User: The target is the HTH-type transcriptional regulator BetI from Actinomycetota.

Target sequence: MTPRDRILQAALRLIGEQGLGAVTNRAVARAAGVSLGSLTYHFPSQTDLLREALQTFVDAEIDRITARVARLAEAGIDPAQAADEVEKAIVEFAYGPEQIANLELHLHAARDPGVRDASVRSVAAYDRLATSILTAMEIPDPERHAPAVVAMLYGLAVRRLATGDTSATGTADAFRLLLHGAVERP

Starting binder: SEDEETLELMMKLFNEFARILAKRLEEGSDEITEEEKEVVAKFKEILYKVSLENPELFEEFLSRVIPLFQ

Structure prediction before any mutation:
Amino acid sequence: MTPRDRILQAALRLIGEQGLGAVTNRAVARAAGVSLGSLTYHFPSQTDLLREALQTFVDAEIDRITARVARLAEAGIDPAQAADEVEKAIVEFAYGPEQIANLELHLHAARDPGVRDASVRSVAAYDRLATSILTAMEIPDPERHAPAVVAMLYGLAVRRLATGDTSATGTADAFRLLLHGAVERP
Amino acid sequence: SEDEETLELMMKLFNEFARILAKRLEEGSDEITEEEKEVVAKFKEILYKVSLENPELFEEFLSRVIPLFQ
Repeated sequence: MTPRDRILQAALRLIGEQGLGAVTNRAVARAAGVSLGSLTYHFPSQTDLLREALQTFVDAEIDRITARVARLAEAGIDPAQAADEVEKAIVEFAYGPEQIANLELHLHAARDPGVRDASVRSVAAYDRLATSILTAMEIPDPERHAPAVVAMLYGLAVRRLATGDTSATGTADAFRLLLHGAVERP
Repeated sequence: SEDEETLELMMKLFNEFARILAKRLEEGSDEITEEEKEVVAKFKEILYKVSLENPELFEEFLSRVIPLFQ
């Protein structure tokens, strides 16, 4: 793992564990195991660091989802085993500090124009993934519906992190609402 | 049981749908075969029917596939 990658991962973890107020050059360099000079060479400003941290997280999440679909296409899901493997991956990834940091950075974009550019690209990337899924499902107007799907998933993530509730009930109810809306066109 | 058979069919159709989605994501291709369209139609039909008629089974199905949305 490169020094740049270590810095970005350390920043995401620090934000998720302690919030944006804890993100100082000294704290990030210490957490990444790099010199202060190395940090400032790679990221001359805090805005640069936060922008790149957000972009890196989102790109990795899109890649992970895409790779998971490819594995499912090759191997399929055994009904008995898929839920266990899935739940383990969710716990290891979705409840780590990096997911909290991702949500916090998207909100921070409202206060920092230099980070907003990354959040705009992030939303577009998630919208494109959702559009691809809806298109493959042959749902009409997939580009029109994709933002609502993404917004719902963001809201569900916030609720899950805020309450600690890992059940699928809220997610299932939300998908039922969307499915009935998309299928029962006036 | 009837619920177990329905869940198995949903998972089978989901696996077939995953192949269609993987092809689209990898190639950016919009082309799907008539056989693939039939898979998607069956998958949509069973999702809609189960979501309306058996919400608990729908929830169980989603609990098995949710990671694709996280």

The structures and binding effects discussed here, however plausible, are computed rather than measured.

If the binder carries R64I, does its binding get stronger?

Expert: Yes, it is predicted to get stronger. Arg64, in the binder's third helix, hydrogen-bonds to the backbone of target Pro79. Ile64 gives that up and only grazes target Ala82 and Val86, while binder Phe69 gains contact with target Leu72. A compact hydrophobic side chain probably suits this nonpolar patch better than a long, charged one. This design becomes the reference.

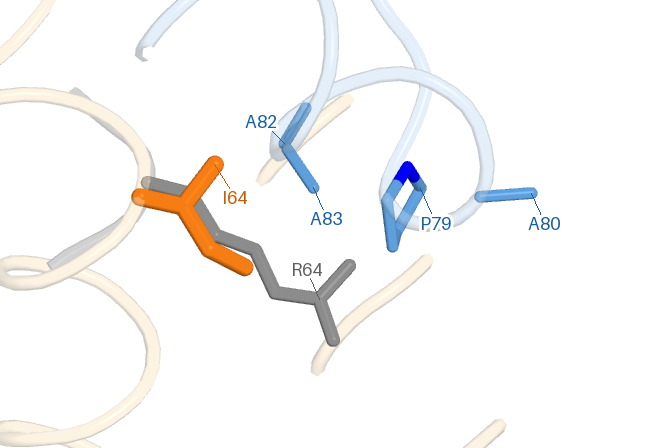
R64I beside target Pro79 and Ala82, with the old side chain gray, the new one orange and target residues blue. The close-ups each come from a single predicted structure, whose polar contacts are dashed; the text goes by what most predictions agree on, which may be fewer bonds.

User: Does the N15K design bind less or more avidly than the reference?

Expert: Less avidly, by prediction. Asn15, in the first helix, rests on target Gly76 and hydrogen-bonds to the backbone of neighboring Ile77. Lys15 trades both for a bond to the target's Ala75 backbone, and binder Ala18 and Leu68 lose contacts too. The long, flexible lysine may fit poorly against this target loop, and it is not kept.

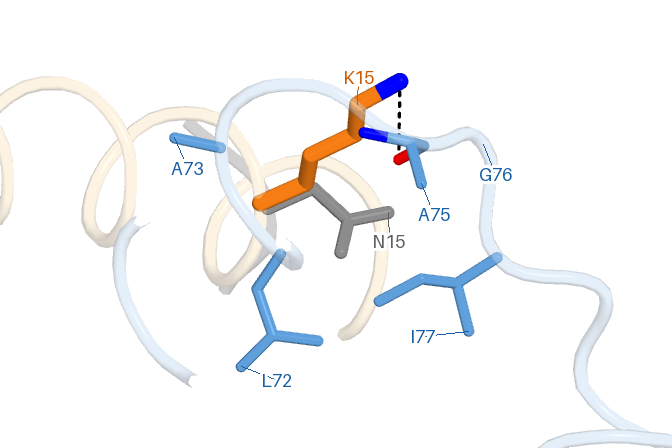
N15K near target Ala75, Gly76 and Ile77.

User: Does N15H bind less well than the reference?

Expert: No, it is expected to bind about as well. His15 loses asparagine's bond to target Ile77, but lies against target Ala73 and Gly76 and hydrogen-bonds to the backbone at Leu72, Ala73 and Gly76. That particular bond to Ile77 thus seems replaceable if the side chain nestles against nearby backbone. The reference keeps Asn15.

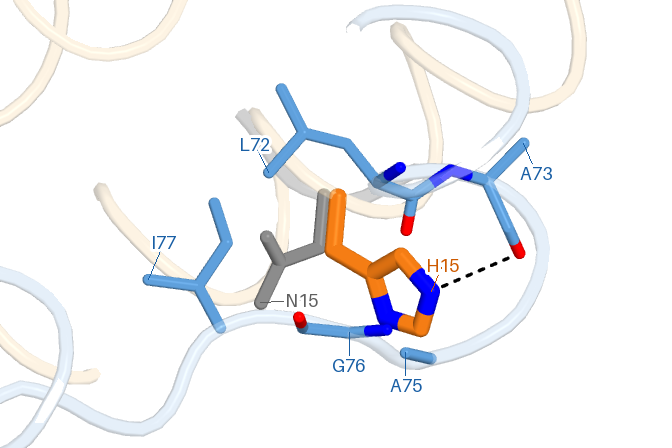
N15H near target Leu72, Ala73, Gly76 and Ile77.

User: Would L21F tighten or loosen the grip on the target?

Expert: Loosen it, the model suggests. Leu21, in the first helix, sits against target Val69 and Ile133. Phe21 keeps both and adds target Ser132 and Ala136, but binder Arg24 shifts from Ser132 to Ala136, and binder Leu25 leaves Val69. The larger ring may crowd its neighbors, so Leu21 stays.

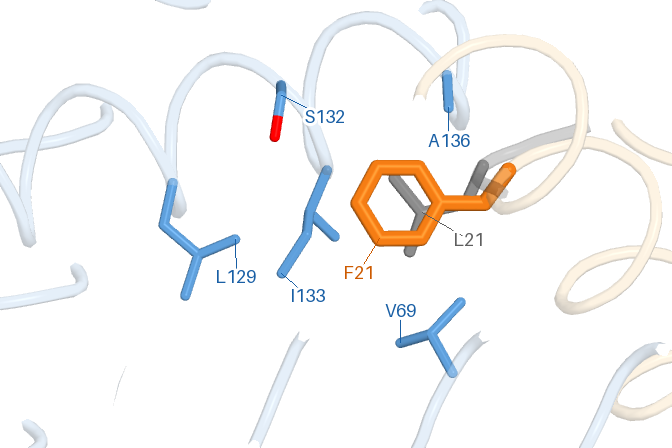
L21F among target Val69, Ser132, Ile133 and Ala136.

User: With I32K/P67A, does binding get stronger?

Expert: Yes, predicted binding improves. Ile32, in a binder loop, leans on target Glu138. Lys32 keeps that contact, adds a salt bridge to the same acid and reaches target Ala136. In the third helix, Pro67 touches target Val86, whereas Ala67 touches target Ala89. Charge pairing and removal of a proline from a helix could each help, but their effects cannot be separated. Both enter the reference.

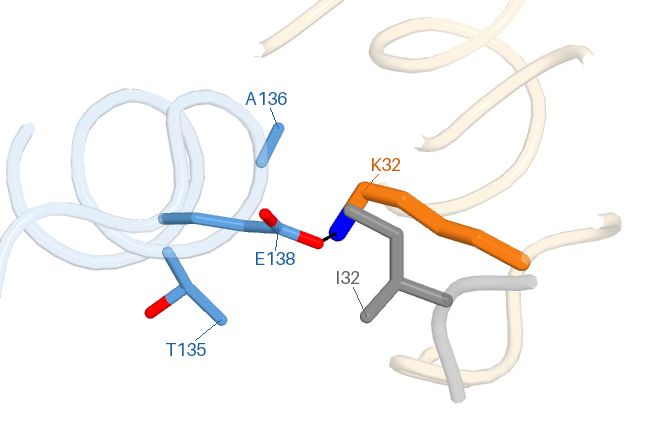
I32K beside target Thr135, Ala136 and Glu138.

User: Is F17D/V40H a less or more avid binder?

Expert: Far less avid, as modelled. Phe17, in the first helix, covers target Ala136 and Met137, while Asp17 finds no lasting contact. In the second helix, His40 keeps valine's contacts with target Met137 and Glu138 and adds a bond to the Ala136 backbone. Binder Phe43 also loses Met137. Stripping hydrophobic cover from that methionine is a plausible cause, though neither substitution is tested alone. Both are dropped.

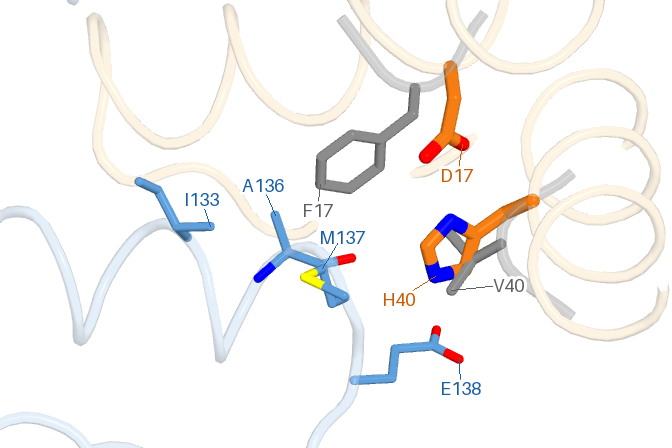
F17D and V40H around target Ala136, Met137 and Glu138.

User: Does L52I bind less well than the reference?

Expert: No, predicted binding is about equal. Leu52, in the second helix, lies against target His180, which Ile52 only brushes. Binder Met11 also loses target Pro79. Close packing at position 52 appears to matter little, and the reference is unchanged.

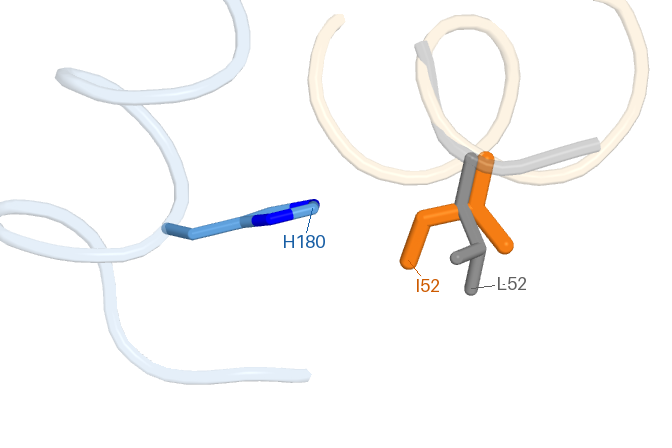
L52I next to target His180.

User: Would R24K/Q70E tighten or loosen the grip?

Expert: Likely neither, according to the predictions. Lys24, in the first helix, keeps arginine's positive charge and its contacts with target Ser132 and Thr135. At the binder's C-terminus, Gln70 touches target Phe93 and makes a backbone hydrogen bond to target Arg64. Glu70 exchanges these for a salt bridge with target Arg160, which may simply be an even trade. Neither is kept.

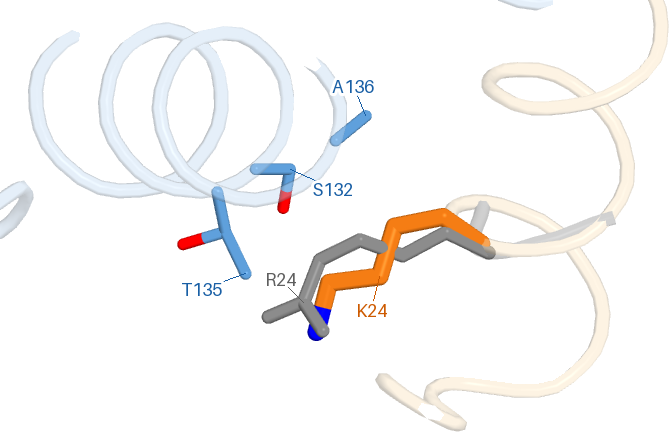
R24K beside target Ser132, Thr135 and Ala136.

User: If the binder carries F17Q/L21M/S51F/A67N, does binding get stronger?

Expert: No, it is predicted to weaken greatly. The complex has no reliable modelled arrangement, so the new contacts are unknown. In the reference, Phe17 covers target Ala136 and Met137, Leu21 meets target Val69 and Ile133, Ser51 lies against and hydrogen-bonds to target Arg176, and Ala67 touches target Ala89. Another polar replacement for Phe17 is suspect, but any of these substitutions could contribute. All are discarded.

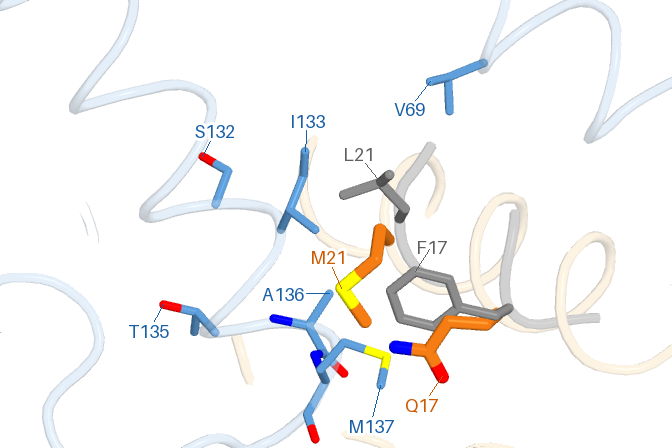
L21M and F17Q, laid onto the earlier design's pose, near target Val69, Ile133, Ala136 and Met137.

User: Does A18L/R19K/R24Q/S63M bind less or more avidly?

Expert: More avidly, by prediction. In the first helix, Leu18 extends alanine's contact with target Leu72 to Ala73. Lys19 still touches that Ala73 but lacks arginine's bond to its backbone. Gln24 keeps target Thr135, reaches Ala136 and hydrogen-bonds to the Ser132 backbone, where arginine only rested against Ser132. In the third helix, Ser63 scarcely reaches target Ala168, while Met63 packs against both it and Ile90.

Larger hydrophobic side chains at 18 and 63 may fill spare room, although no single substitution can take the credit. This design becomes the reference.

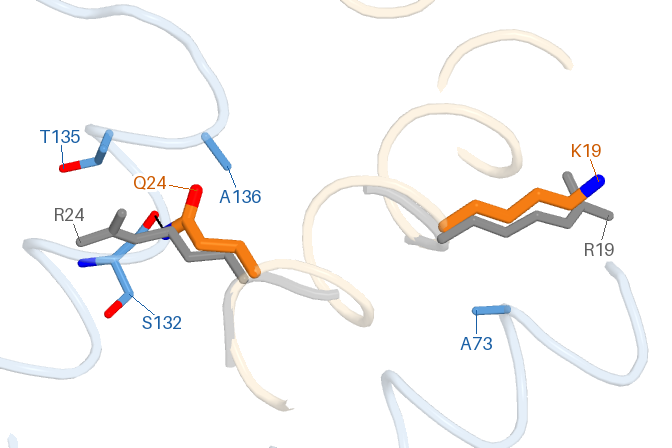
R24Q and R19K with target Ala73, Ser132, Thr135 and Ala136.

User: Does F14R/N15S/F43M/I64E bind less well than that reference?

Expert: Yes, much less well in the prediction. In the first helix, Phe14 rests on target Ile77, whereas Arg14 merely grazes target Ala82. Ser15 still touches Ile77 but moves asparagine's backbone bond to target Gly76. In the second helix, Met43 loses phenylalanine's hold on target Met137. Glu64 keeps only Val86 of isoleucine's target partners, Ala82 and Val86. Charges on nonpolar surfaces and thinner cover of Met137 could both hurt. None is kept.

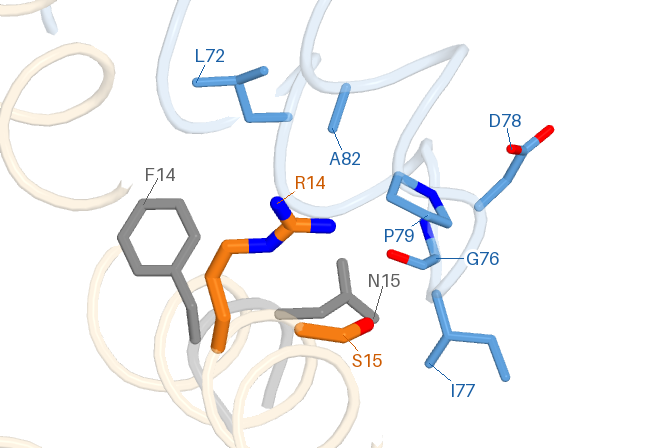
N15S and F14R near target Gly76, Ile77 and Ala82.

User: Would D30A tighten or loosen the grip?

Expert: Neither, as computed. Asp30, in a binder loop, touches target Thr135, and Ala30 has no persistent partner. Binder Gln24 trades its bond to target Ser132 for simple contact, and binder Leu25 regains target Val69. The aspartate's contact seems dispensable, but with no gain the reference stands.

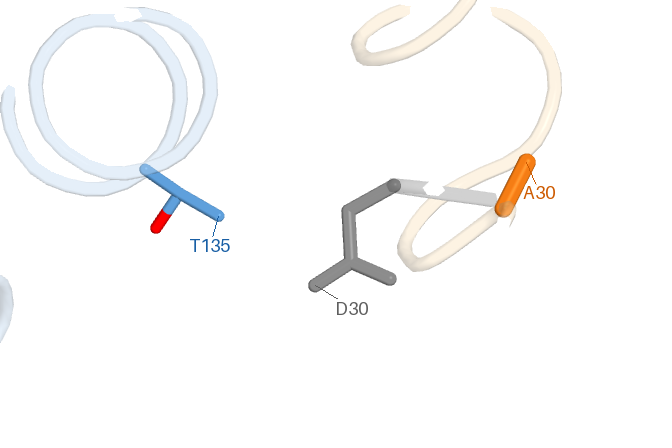
D30A next to target Thr135.

User: With K37N/L62Y/F69W/Q70Y, does binding get stronger?

Expert: No, it is expected to weaken sharply. Phe69, ending the third helix, sits among target Ile65, Arg68, Val69 and Leu72. Trp69 keeps Ile65 and a backbone bond to target Arg64, but otherwise turns to target Leu129 and Ile133. Tyr62 adds target Thr171 to leucine's Ala172 and Phe175, and Tyr70 adds target Ala89 to glutamine's Phe93. Position 37 hardly reaches target Glu138 either way.

Binder Leu18, Leu21 and Ser51 each lose some packing, so the bulkier rings may disturb the fit, though the cause is not isolated. The design is set aside.

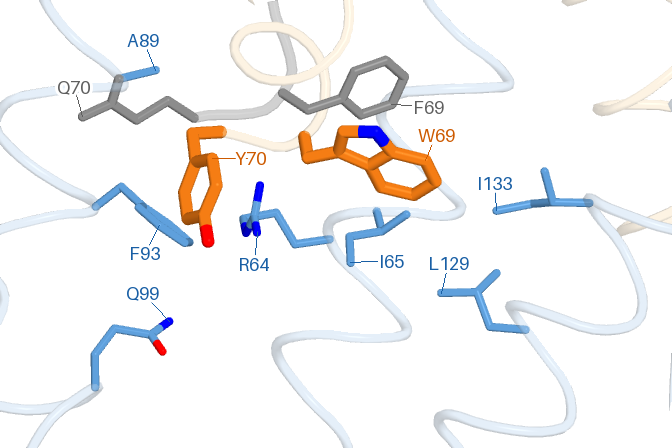
F69W and Q70Y among target Ile65, Ala89, Phe93, Leu129 and Ile133.

User: Does Q70H bind less or more avidly?

Expert: About equally avidly, the model indicates. His70 touches target Phe93 just as Gln70 does. Together with the neutral design containing Glu70, this suggests some freedom at the binder's terminus. Gln70 stays.

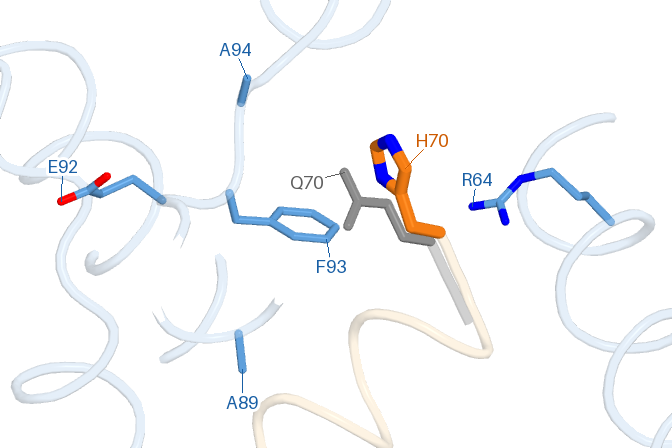
Q70H near target Ala89, Glu92 and Phe93.

User: Does E59P/F69W bind less well than the reference?

Expert: Yes, it is predicted to bind far less well. Glu59, in the third helix, lies against target Ala168, Thr169 and Ala172 and hydrogen-bonds to the side chain and backbone of Thr169. Pro59 retains only Ala172 and may distort the helix. Trp69 abandons phenylalanine's site, from target Ile65 to Leu72, for target Ile133. Both designs with Trp69 fare badly, but each carries other changes, so its share is uncertain. Neither substitution is kept.

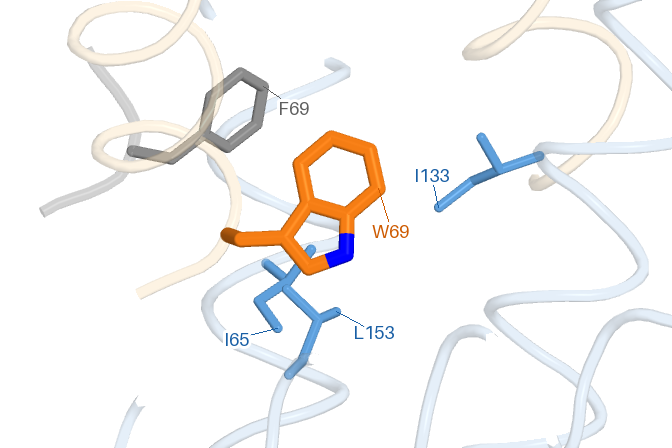
F69W near target Ile65, Ile133 and Leu153, with the old binder laid onto the new pose.

User: Which design is best overall, and what does this target want from a binder?

Expert: The best combines A18L/R19K/R24Q/I32K/S63M/R64I/P67A. It has a confidently modelled interface and is predicted to bind far better than the starting binder.

Final binder: SEDEETLELMMKLFNEFLKILAKQLEEGSDEKTEEEKEVVAKFKEILYKVSLENPELFEEFLMIVIALFQ

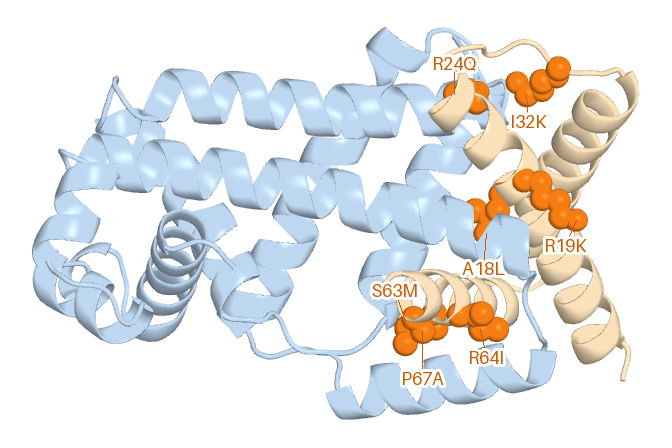
The final complex, with the target pale blue, the binder pale orange and side chains that differ from the start as orange spheres.

The predictions favor hydrophobic side chains sized to the target's nonpolar patches. Binder Phe17, Val40 and Phe43 cover target Met137. Binder Phe14, Leu18, Leu21 and Phe69 line the target's stretch from Ile65 to Ile77. Binder Met63 meets target Ile90, Ile64 meets target Ala82 and Val86, and Phe58 and Leu62 meet target Phe175.

Around these, they favor well-placed polar groups: binder Asn15 or His15 against the target's backbone near Gly76, Lys32 paired with target Glu138, and Glu59 bonded to target Thr169. Binder positions 30, 52 and 70 tolerate some change.

They disfavor lysine at binder position 15, phenylalanine at 21 and arginine at 64. On the weaker evidence of combined substitutions, they also argue against polar or charged residues at 14 and 17, proline at 59 and tryptophan at 69.